# Tuning a minibinder against a gamma-glutamyl cyclotransferase

The target, gamma-L-glutamyl-butirosin B gamma-glutamyl cyclotransferase from Planctomycetaceae: MFMNKRLPLFVFGTLRRGEVNHHYLAGRYERMIPATLAEYAVVDELMIDRVPGEKVSGELYFLRTDIYDDTMRHCDDLEEIPPGEIKGEWYERREVVVDTAEGEVTAWAYVAPD

The starting design, an 83-residue minibinder: LEELIERYYRIVSNPDAPIESLIRAFVFIPARLERESGGRVSEAEIERLRSLGARAVAAYKRGDDDEVKRLKREFMRALARAR

This is the structural model for those sequences.
């Protein structure tokens, strides 16, 4: 099994609080704070991609450490990223730096592949 | 072009795919065709596919799975026409 860094997860779409897929995160995180991903924009309704000068508002989830790997696998399954991979048909899971009221935080995000 | 459209047709027509996979295909295929077809798929066909995708996302968000299935059939027909 490939071991990934245990970063918090930045989400911008259907995984957010109040959105249709939030149940993948509900009860699986210790805290959530608002965050902004600079130099990206929402494209094609469900995707974010690099766009200089733009930003994406979202939420940063600090996942429960006792079930971190399980929670990330469920999110990867939702985003159709195969076990042990970081890239699927549509998304790449990428390390990004997001801005928060607490400063810059390195996080995972599901973004358009390069 | 023909290979690309056949790939997308197989993705959309997959009876075992969860609804989320279908919704992503509806949304992303038009953008991929626009980017990768070298202009061989008309702007009108791209816009038709985008419109179907937007309607499918709206139906998905309100939990209307039957409407998503109807839009699947329309999307498949539009893909076949884009060949």
């Amino acid at each position: 099994m490939f071991m990934n860094k245990r970063l918090p997860l930045f989400v911008f779409g259907t995984l957010r609080r109040g959105e249709v897929n939030h149940h993948y995160l509900a009860g699986r995180y210790e805290r959530m704070i608002p965050a902004t991903l600079a130099e990206y924009a929402v494209v094609d309704e469900l995707m974010i991609d690099r766009v200089p000068g733009e930003k994406v508002s979202g939420e940063l989830y600090f996942l429960r450490t006792d079930i971190y790997d399980d929670t990330m696998r469920h999110c990867d399954d939702l985003e159709e990223i195969p076990p042990g991979e970081i890239k699927g048909e549509w998304y790449e899971r990428r390390e990004v730096v997001v801005d928060t009221a607490e400063g810059e935080v390195t996080a995972w995000a599901y973004v358009a592949p390069d | 072009l023909e290979e690309l459209i056949e790939r997308y047709y197989r993705i959309v027509s997959n009876p075992d795919a969860p609804i989320e996979s279908l919704i992503r295909a509806f949304v992303f295929i038009p953008a991929r065709l626009e980017r990768e077809s070298g202009g061989r798929v008309s702007e009108a066909e791209i816009e038709r596919l985008r419109s179907l995708g937007a309607r499918a996302v709206a139906a998905y968000k309100r939990g209307d799975d039957d409407e998503v299935k109807r839009l699947k059939r329309e999307f498949m027909r539009a893909l076949a026409r884009a060949r």

The target site consists mostly of loops and mixes acidic residues (D44, E79, E80, E89) with nonpolar and aromatic ones (L46, M47, L78, W90, Y91). The binder's helix 2 lies across it, presenting R24 and R32 to the acids and V27 and F28 to the surface around target L46. Binder helices 1 and 3 add flanking contacts.

Every structure and binding outcome here comes from computation, with nothing measured. Each candidate is built from and compared with the working design, meaning the best so far.

## Y8L/A31K

What does Y8L/A31K do to binding?

Prediction: It weakens binding. Binder Y8, on helix 1, only grazes target W90, and binder A31, on helix 2, only grazes target D44. A lysine near an aspartate sounds attractive, yet the candidate cannot be placed reliably on the target. Such faint starting contacts do not explain the loss, and neither substitution is kept.

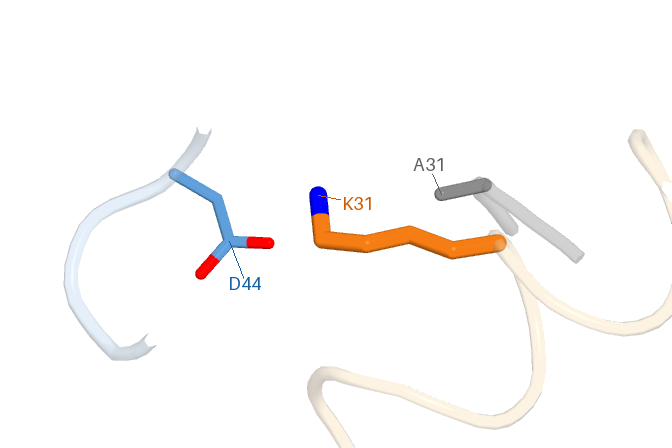
A31K near target D44, with the old side chain in gray, the new one in orange and the target in blue. Each close-up shows one of several predicted models, with close polar atoms joined by dashes; the text follows the consensus of the predictions, so the two can differ.

## R7K/S21N

What does R7K/S21N do to the strength of the complex?

Prediction: Nothing notable. On binder helix 1, lysine inherits the arginine's salt bridge to target E89. On helix 2, asparagine keeps the serine's hydrogen bond to target E80 and also rests against that residue. The chemistry is largely conserved, which probably explains the tie. The starting design stays.

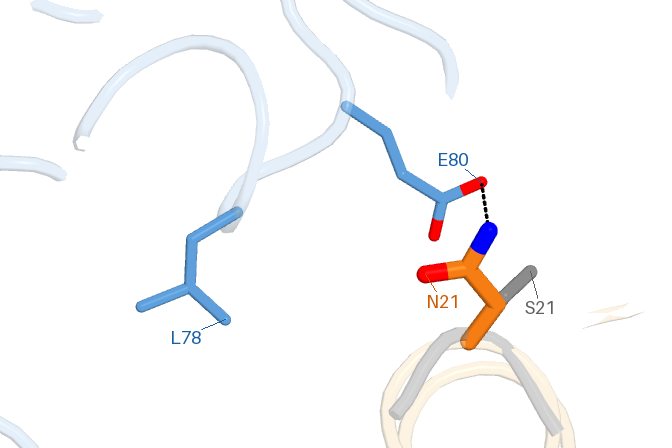
S21N beside target L78 and E80.

## R7W/I23W

Before R7W/I23W goes on an order sheet, does it hurt binding?

Prediction: Yes, binding suffers. Tryptophan cannot reproduce binder R7's salt bridge to target E89, and it adds considerable bulk on helix 2, where I23 merely brushes target L46. Lost charge or crowding could be responsible, but the candidate has no trustworthy bound structure to inspect. It is set aside.

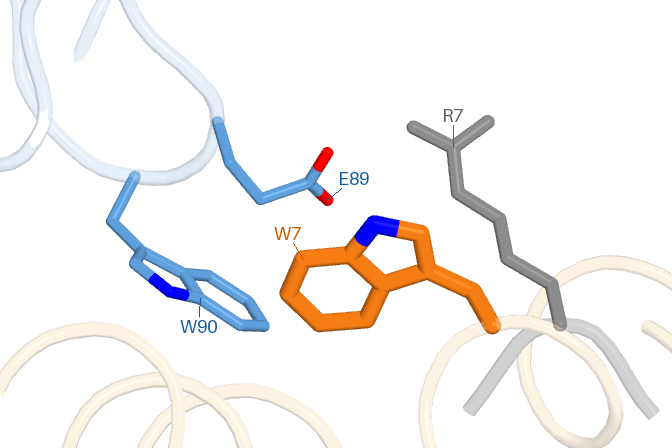
R7W laid onto the earlier design's pose, near target E89 and W90.

## I23L/I29V

Could I23L/I29V weaken the interaction?

Prediction: Unlikely; it should stay similar. These conservative helix 2 substitutions affect marginal contacts: position 23 loses its light touch on target L46, while position 29 still skims target W90. Elsewhere, binder Y8 and I11 gain packing, while binder Y60 leaves target V20 and N21 and binder R24 packs less against target E79. These shifts may balance out, and the working design is unchanged.

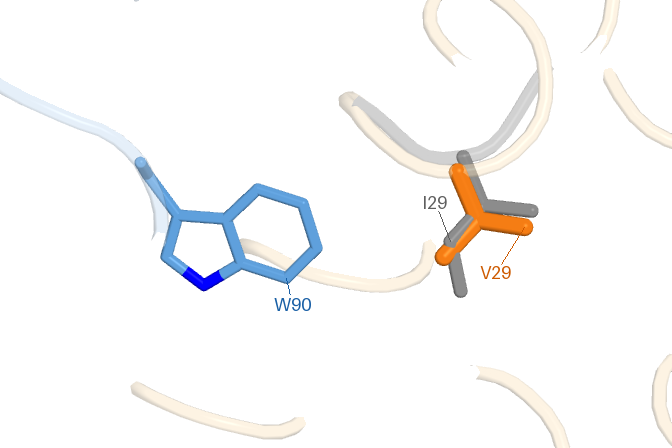
I29V next to target W90.

## A56V/Y60W

How does A56V/Y60W affect binding?

Prediction: Binding holds steady. On binder helix 3, position 56 has no lasting contact before or after. Tryptophan at 60 still lies against target V20 but gives up the tyrosine's hydrogen bond to target N21, suggesting that this bond is dispensable. The pair is not carried forward.

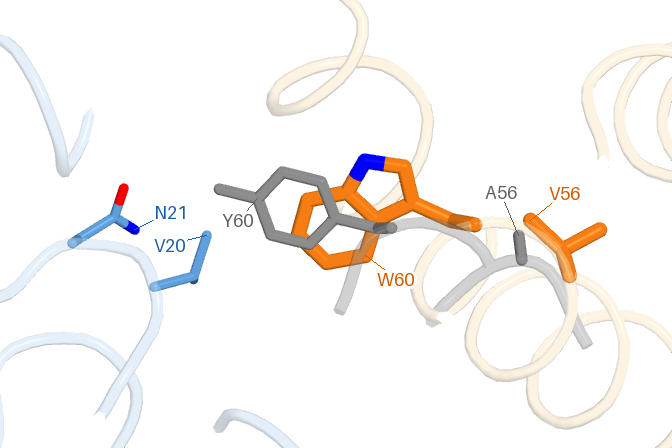
A56V/Y60W with target V20 and N21.

## S21N/R32L

What happens to the strength of the complex with S21N/R32L?

Prediction: It falls. Binder R32 forms a salt bridge with target E89, hydrogen-bonds to its backbone and leans on target W90. Leucine cannot supply those polar interactions, and no dependable binding arrangement emerges. Since S21N preserves the bond to target E80 in an earlier, neutral candidate, suspicion falls on R32L, though it is not tested alone. The working design stands.

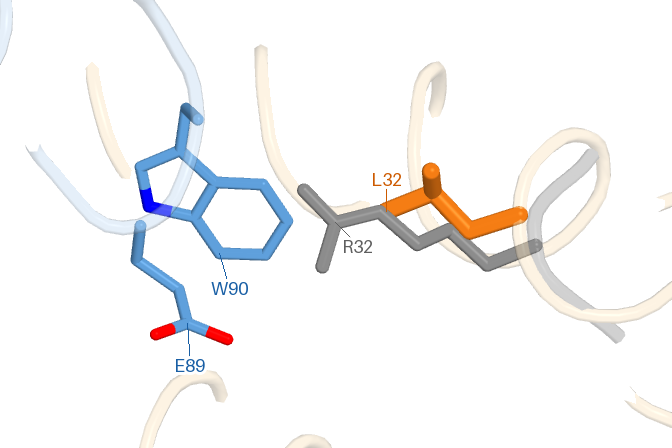
R32L beside target E89 and W90.

## R32M/R50M

Suppose we order R32M/R50M: does it hurt binding?

Prediction: No, it is essentially neutral. Binder position 32 lets go of target E89 and W90, and position 50, on helix 3, loses its salt bridge to target D44. Binder R35 now pairs with D44, which may compensate. Losing R32's contacts therefore cannot by itself explain the previous result. Neither methionine is kept.

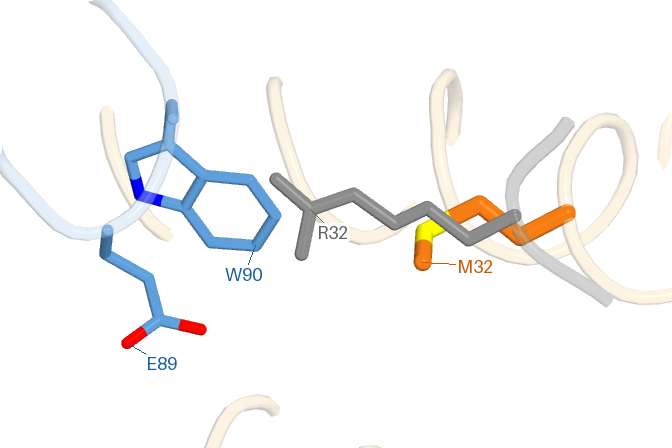
R32M beside target E89 and W90.

## E20Y/Y60W

Could E20Y/Y60W weaken the interaction with the target?

Prediction: Unlikely; it should strengthen it. On helix 2, binder E20 rests against target L78. Tyrosine keeps that contact and adds packing and a hydrogen bond with target T14, while removing a negative charge near an acidic site. Binder W60 again holds target V20 without bonding to target N21, and binder Y8 and I11 settle against target W90 and E89, respectively.

Y60W's earlier neutral showing alongside A56V points toward E20Y, although nothing isolates it. Both substitutions enter the working design.

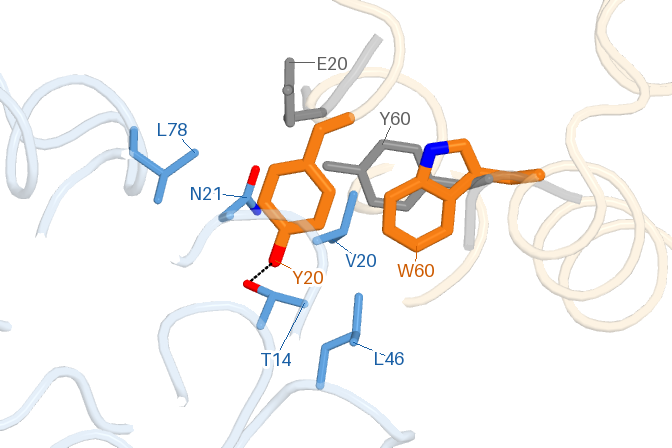
E20Y/Y60W among target T14, V20, N21, L46 and L78.

## R24K/A31L

What does R24K/A31L do to binding?

Prediction: Nothing notable. Lysine at binder position 24 preserves the salt bridges to target E79 and E80 and the hydrogen bond to the L78 backbone, but loses packing against target Y91. Binder position 31 trades a glancing contact with target D44 for equally faint ones with V43 and M47.

Meanwhile, binder Y20 gains contact with target E79 and binder R35 pairs with target D49, while Y20's packing on target T14 and binder F28's on target D44 disappear. A tie cannot tell us whether both substitutions are neutral or whether they cancel. This candidate is not adopted.

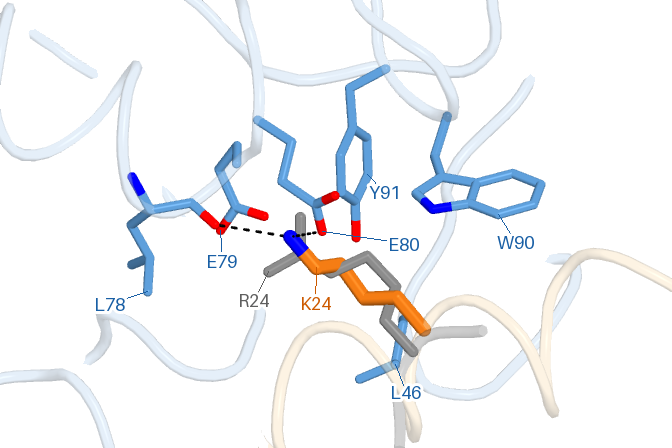
R24K amid target L78, E79, E80, W90 and Y91.

## R7L/Y8E

What does R7L/Y8E do to the strength of the complex?

Prediction: It weakens it. Binder L7 touches target E89 but cannot form the old salt bridge, and binder E8 abandons the tyrosine's packing against target W90. Binder I11 also loses E89, and gains along helices 2 and 3 apparently fall short. Both substitutions make helix 1 more negative beside an acidic loop, a plausible shared cause. They are dropped.

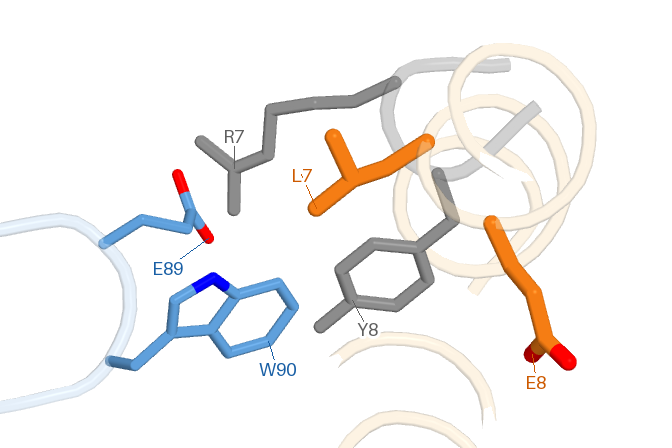
R7L/Y8E near target E89 and W90.

## R24K

Before we order R24K on its own, does it hurt binding?

Prediction: No, it helps greatly. Like arginine, the lysine pairs with target E79 and E80, bonds to the L78 backbone and lies against W90, although it no longer packs against E80 or Y91. Binder Y20 gains packing and a hydrogen bond with target E79, and binder R50 regains its salt bridge to target D44.

Perhaps the smaller charged group satisfies the acids while letting its neighbors seat better. The comparison with R24K/A31L also implies that leucine at 31 cancels the benefit. R24K joins the working design.

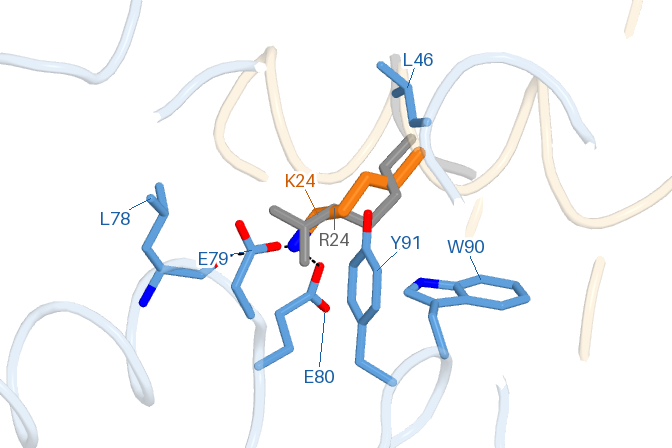
R24K with target L46, L78, E79, E80, W90 and Y91.

## F26L/K72R

Might F26L/K72R weaken the interaction?

Prediction: Unlikely; it should strengthen it. Neither binder position 26, on helix 2, nor 72, on helix 4, makes a sustained target contact before or after. Elsewhere, binder R32 recovers its salt bridge to target E89 and binder W60 reaches target T14, while binder Y8 and I11 lose packing on the target's E89–W90 loop. An indirect effect on helix packing is possible, but the contacts do not settle the cause. Both substitutions are carried forward.

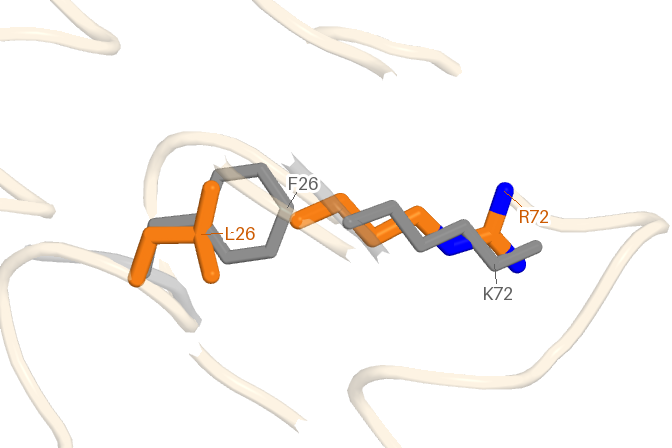
F26L/K72R, with no target residue close enough to draw.

## I29Y/V57S

How does binding respond to I29Y/V57S?

Prediction: It weakens. On binder helix 2, tyrosine meets target W90 just as isoleucine does. On helix 3, serine gives up the valine's packing against target E45 and only brushes L46. That lost contact may matter, or the larger ring may fit less well, and this pair cannot separate the two. The working design keeps I29 and V57.

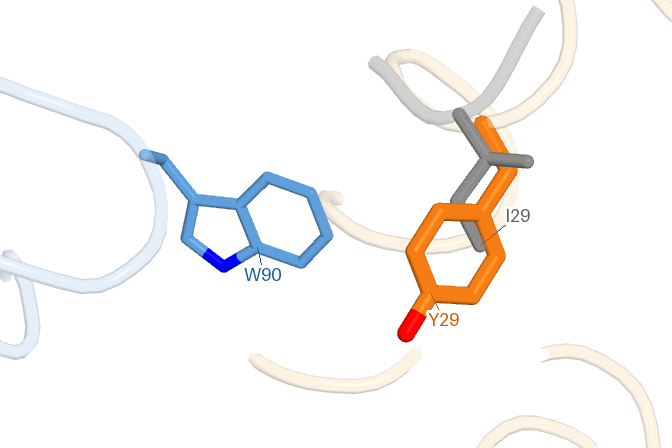
I29Y next to target W90.

## K24N

What does K24N do to the strength of the complex?

Prediction: It weakens it severely. Asparagine still touches target W90 and hydrogen-bonds to E80, but the salt bridges to target E79 and E80 and the bond to the L78 backbone vanish. Binder Y20 also loses its packing against E79. A short, neutral amide seems to lack the reach and charge that lysine and arginine both bring. K24 stays.

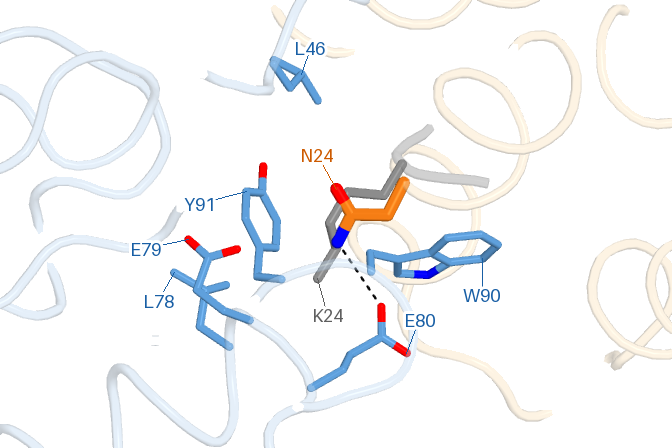
K24N amid target L78, E79, E80, W90 and Y91.

## F28M/R32N

If F28M/R32N goes on the order sheet, does binding suffer?

Prediction: Yes, badly. Binder M28 retains the phenylalanine's contacts with target L46, M47, W90 and Y91 but loses D44. Binder N32 only grazes target E89 and W90, without the arginine's salt bridge or backbone bond. Renewed packing by binder Y8 and I11 does not rescue the candidate.

Flexible methionine may fill this nonpolar patch less well than a rigid ring. The tolerance of R32M in an earlier design supports that reading, but R32N could contribute too. Neither is kept.

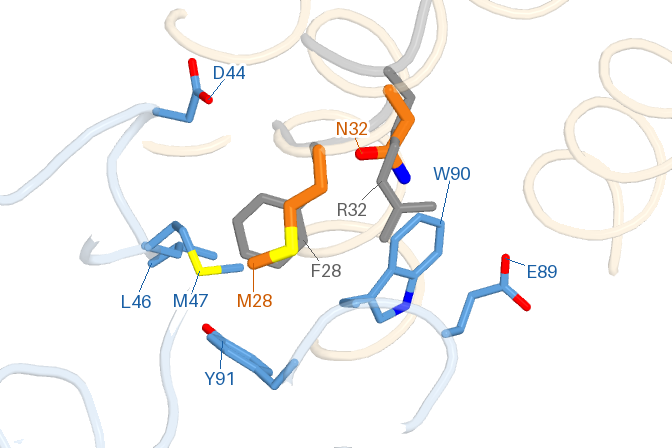
F28M/R32N among target D44, L46, M47, E89, W90 and Y91.

## I11V

Could I11V weaken the interaction?

Prediction: Unlikely; it should stay similar. In the working design, I11 on helix 1 only skims target E89 and W90, and the shorter valine makes no consistent contact. There seems to be little to lose here, and I11 remains.

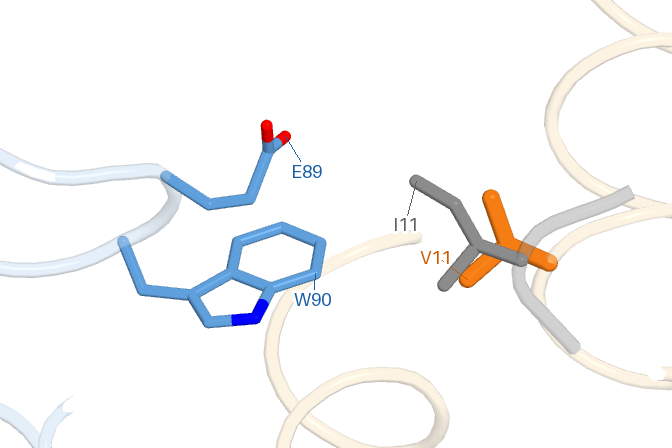
I11V near target E89 and W90.

## The resulting design

The best design carries E20Y/R24K/F26L/Y60W/K72R. It is predicted to bind far better than the start, and its interface is modelled with confidence.

Its sequence: LEELIERYYRIVSNPDAPIYSLIKALVFIPARLERESGGRVSEAEIERLRSLGARAVAAWKRGDDDEVKRLRREFMRALARAR

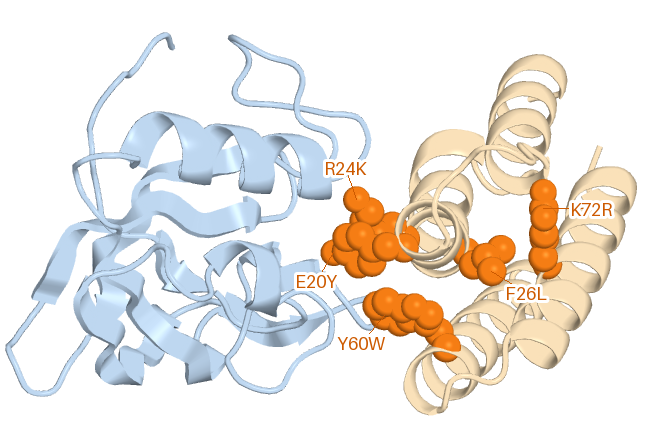
The whole final complex, with the target in pale blue, the binder in pale orange and side chains that differ from the start as orange spheres.

## What does this target want from a binder?

The predictions favor a central helix that combines positive charge with aromatic packing. The clearest preference is at binder position 24, where a long, positive side chain meets target E79 and E80: lysine does best, ahead of arginine, and asparagine does poorly.

The evidence elsewhere comes mostly from paired substitutions and is less certain. It favors binder Y20 against target L78 and E79, and binder F28 against target L46, M47, W90 and Y91. Around these, the preferred binder offers R7 and R32 to target E89, I29 to W90, V57 to E45 and W60 to T14 and V20. Lysine also serves at position 7, and the R32 and R50 salt bridges appear replaceable in at least one setting. Binder L26 and R72 are favored together despite lacking direct contacts.

The predictions argue against removing the charge at 24, making helix 1 more negative or enlarging A31. They also suggest caution about placing tryptophans at 7 and 23, putting leucine or asparagine at 32, combining a bulkier 29 with a small polar 57, and giving up the ring at 28.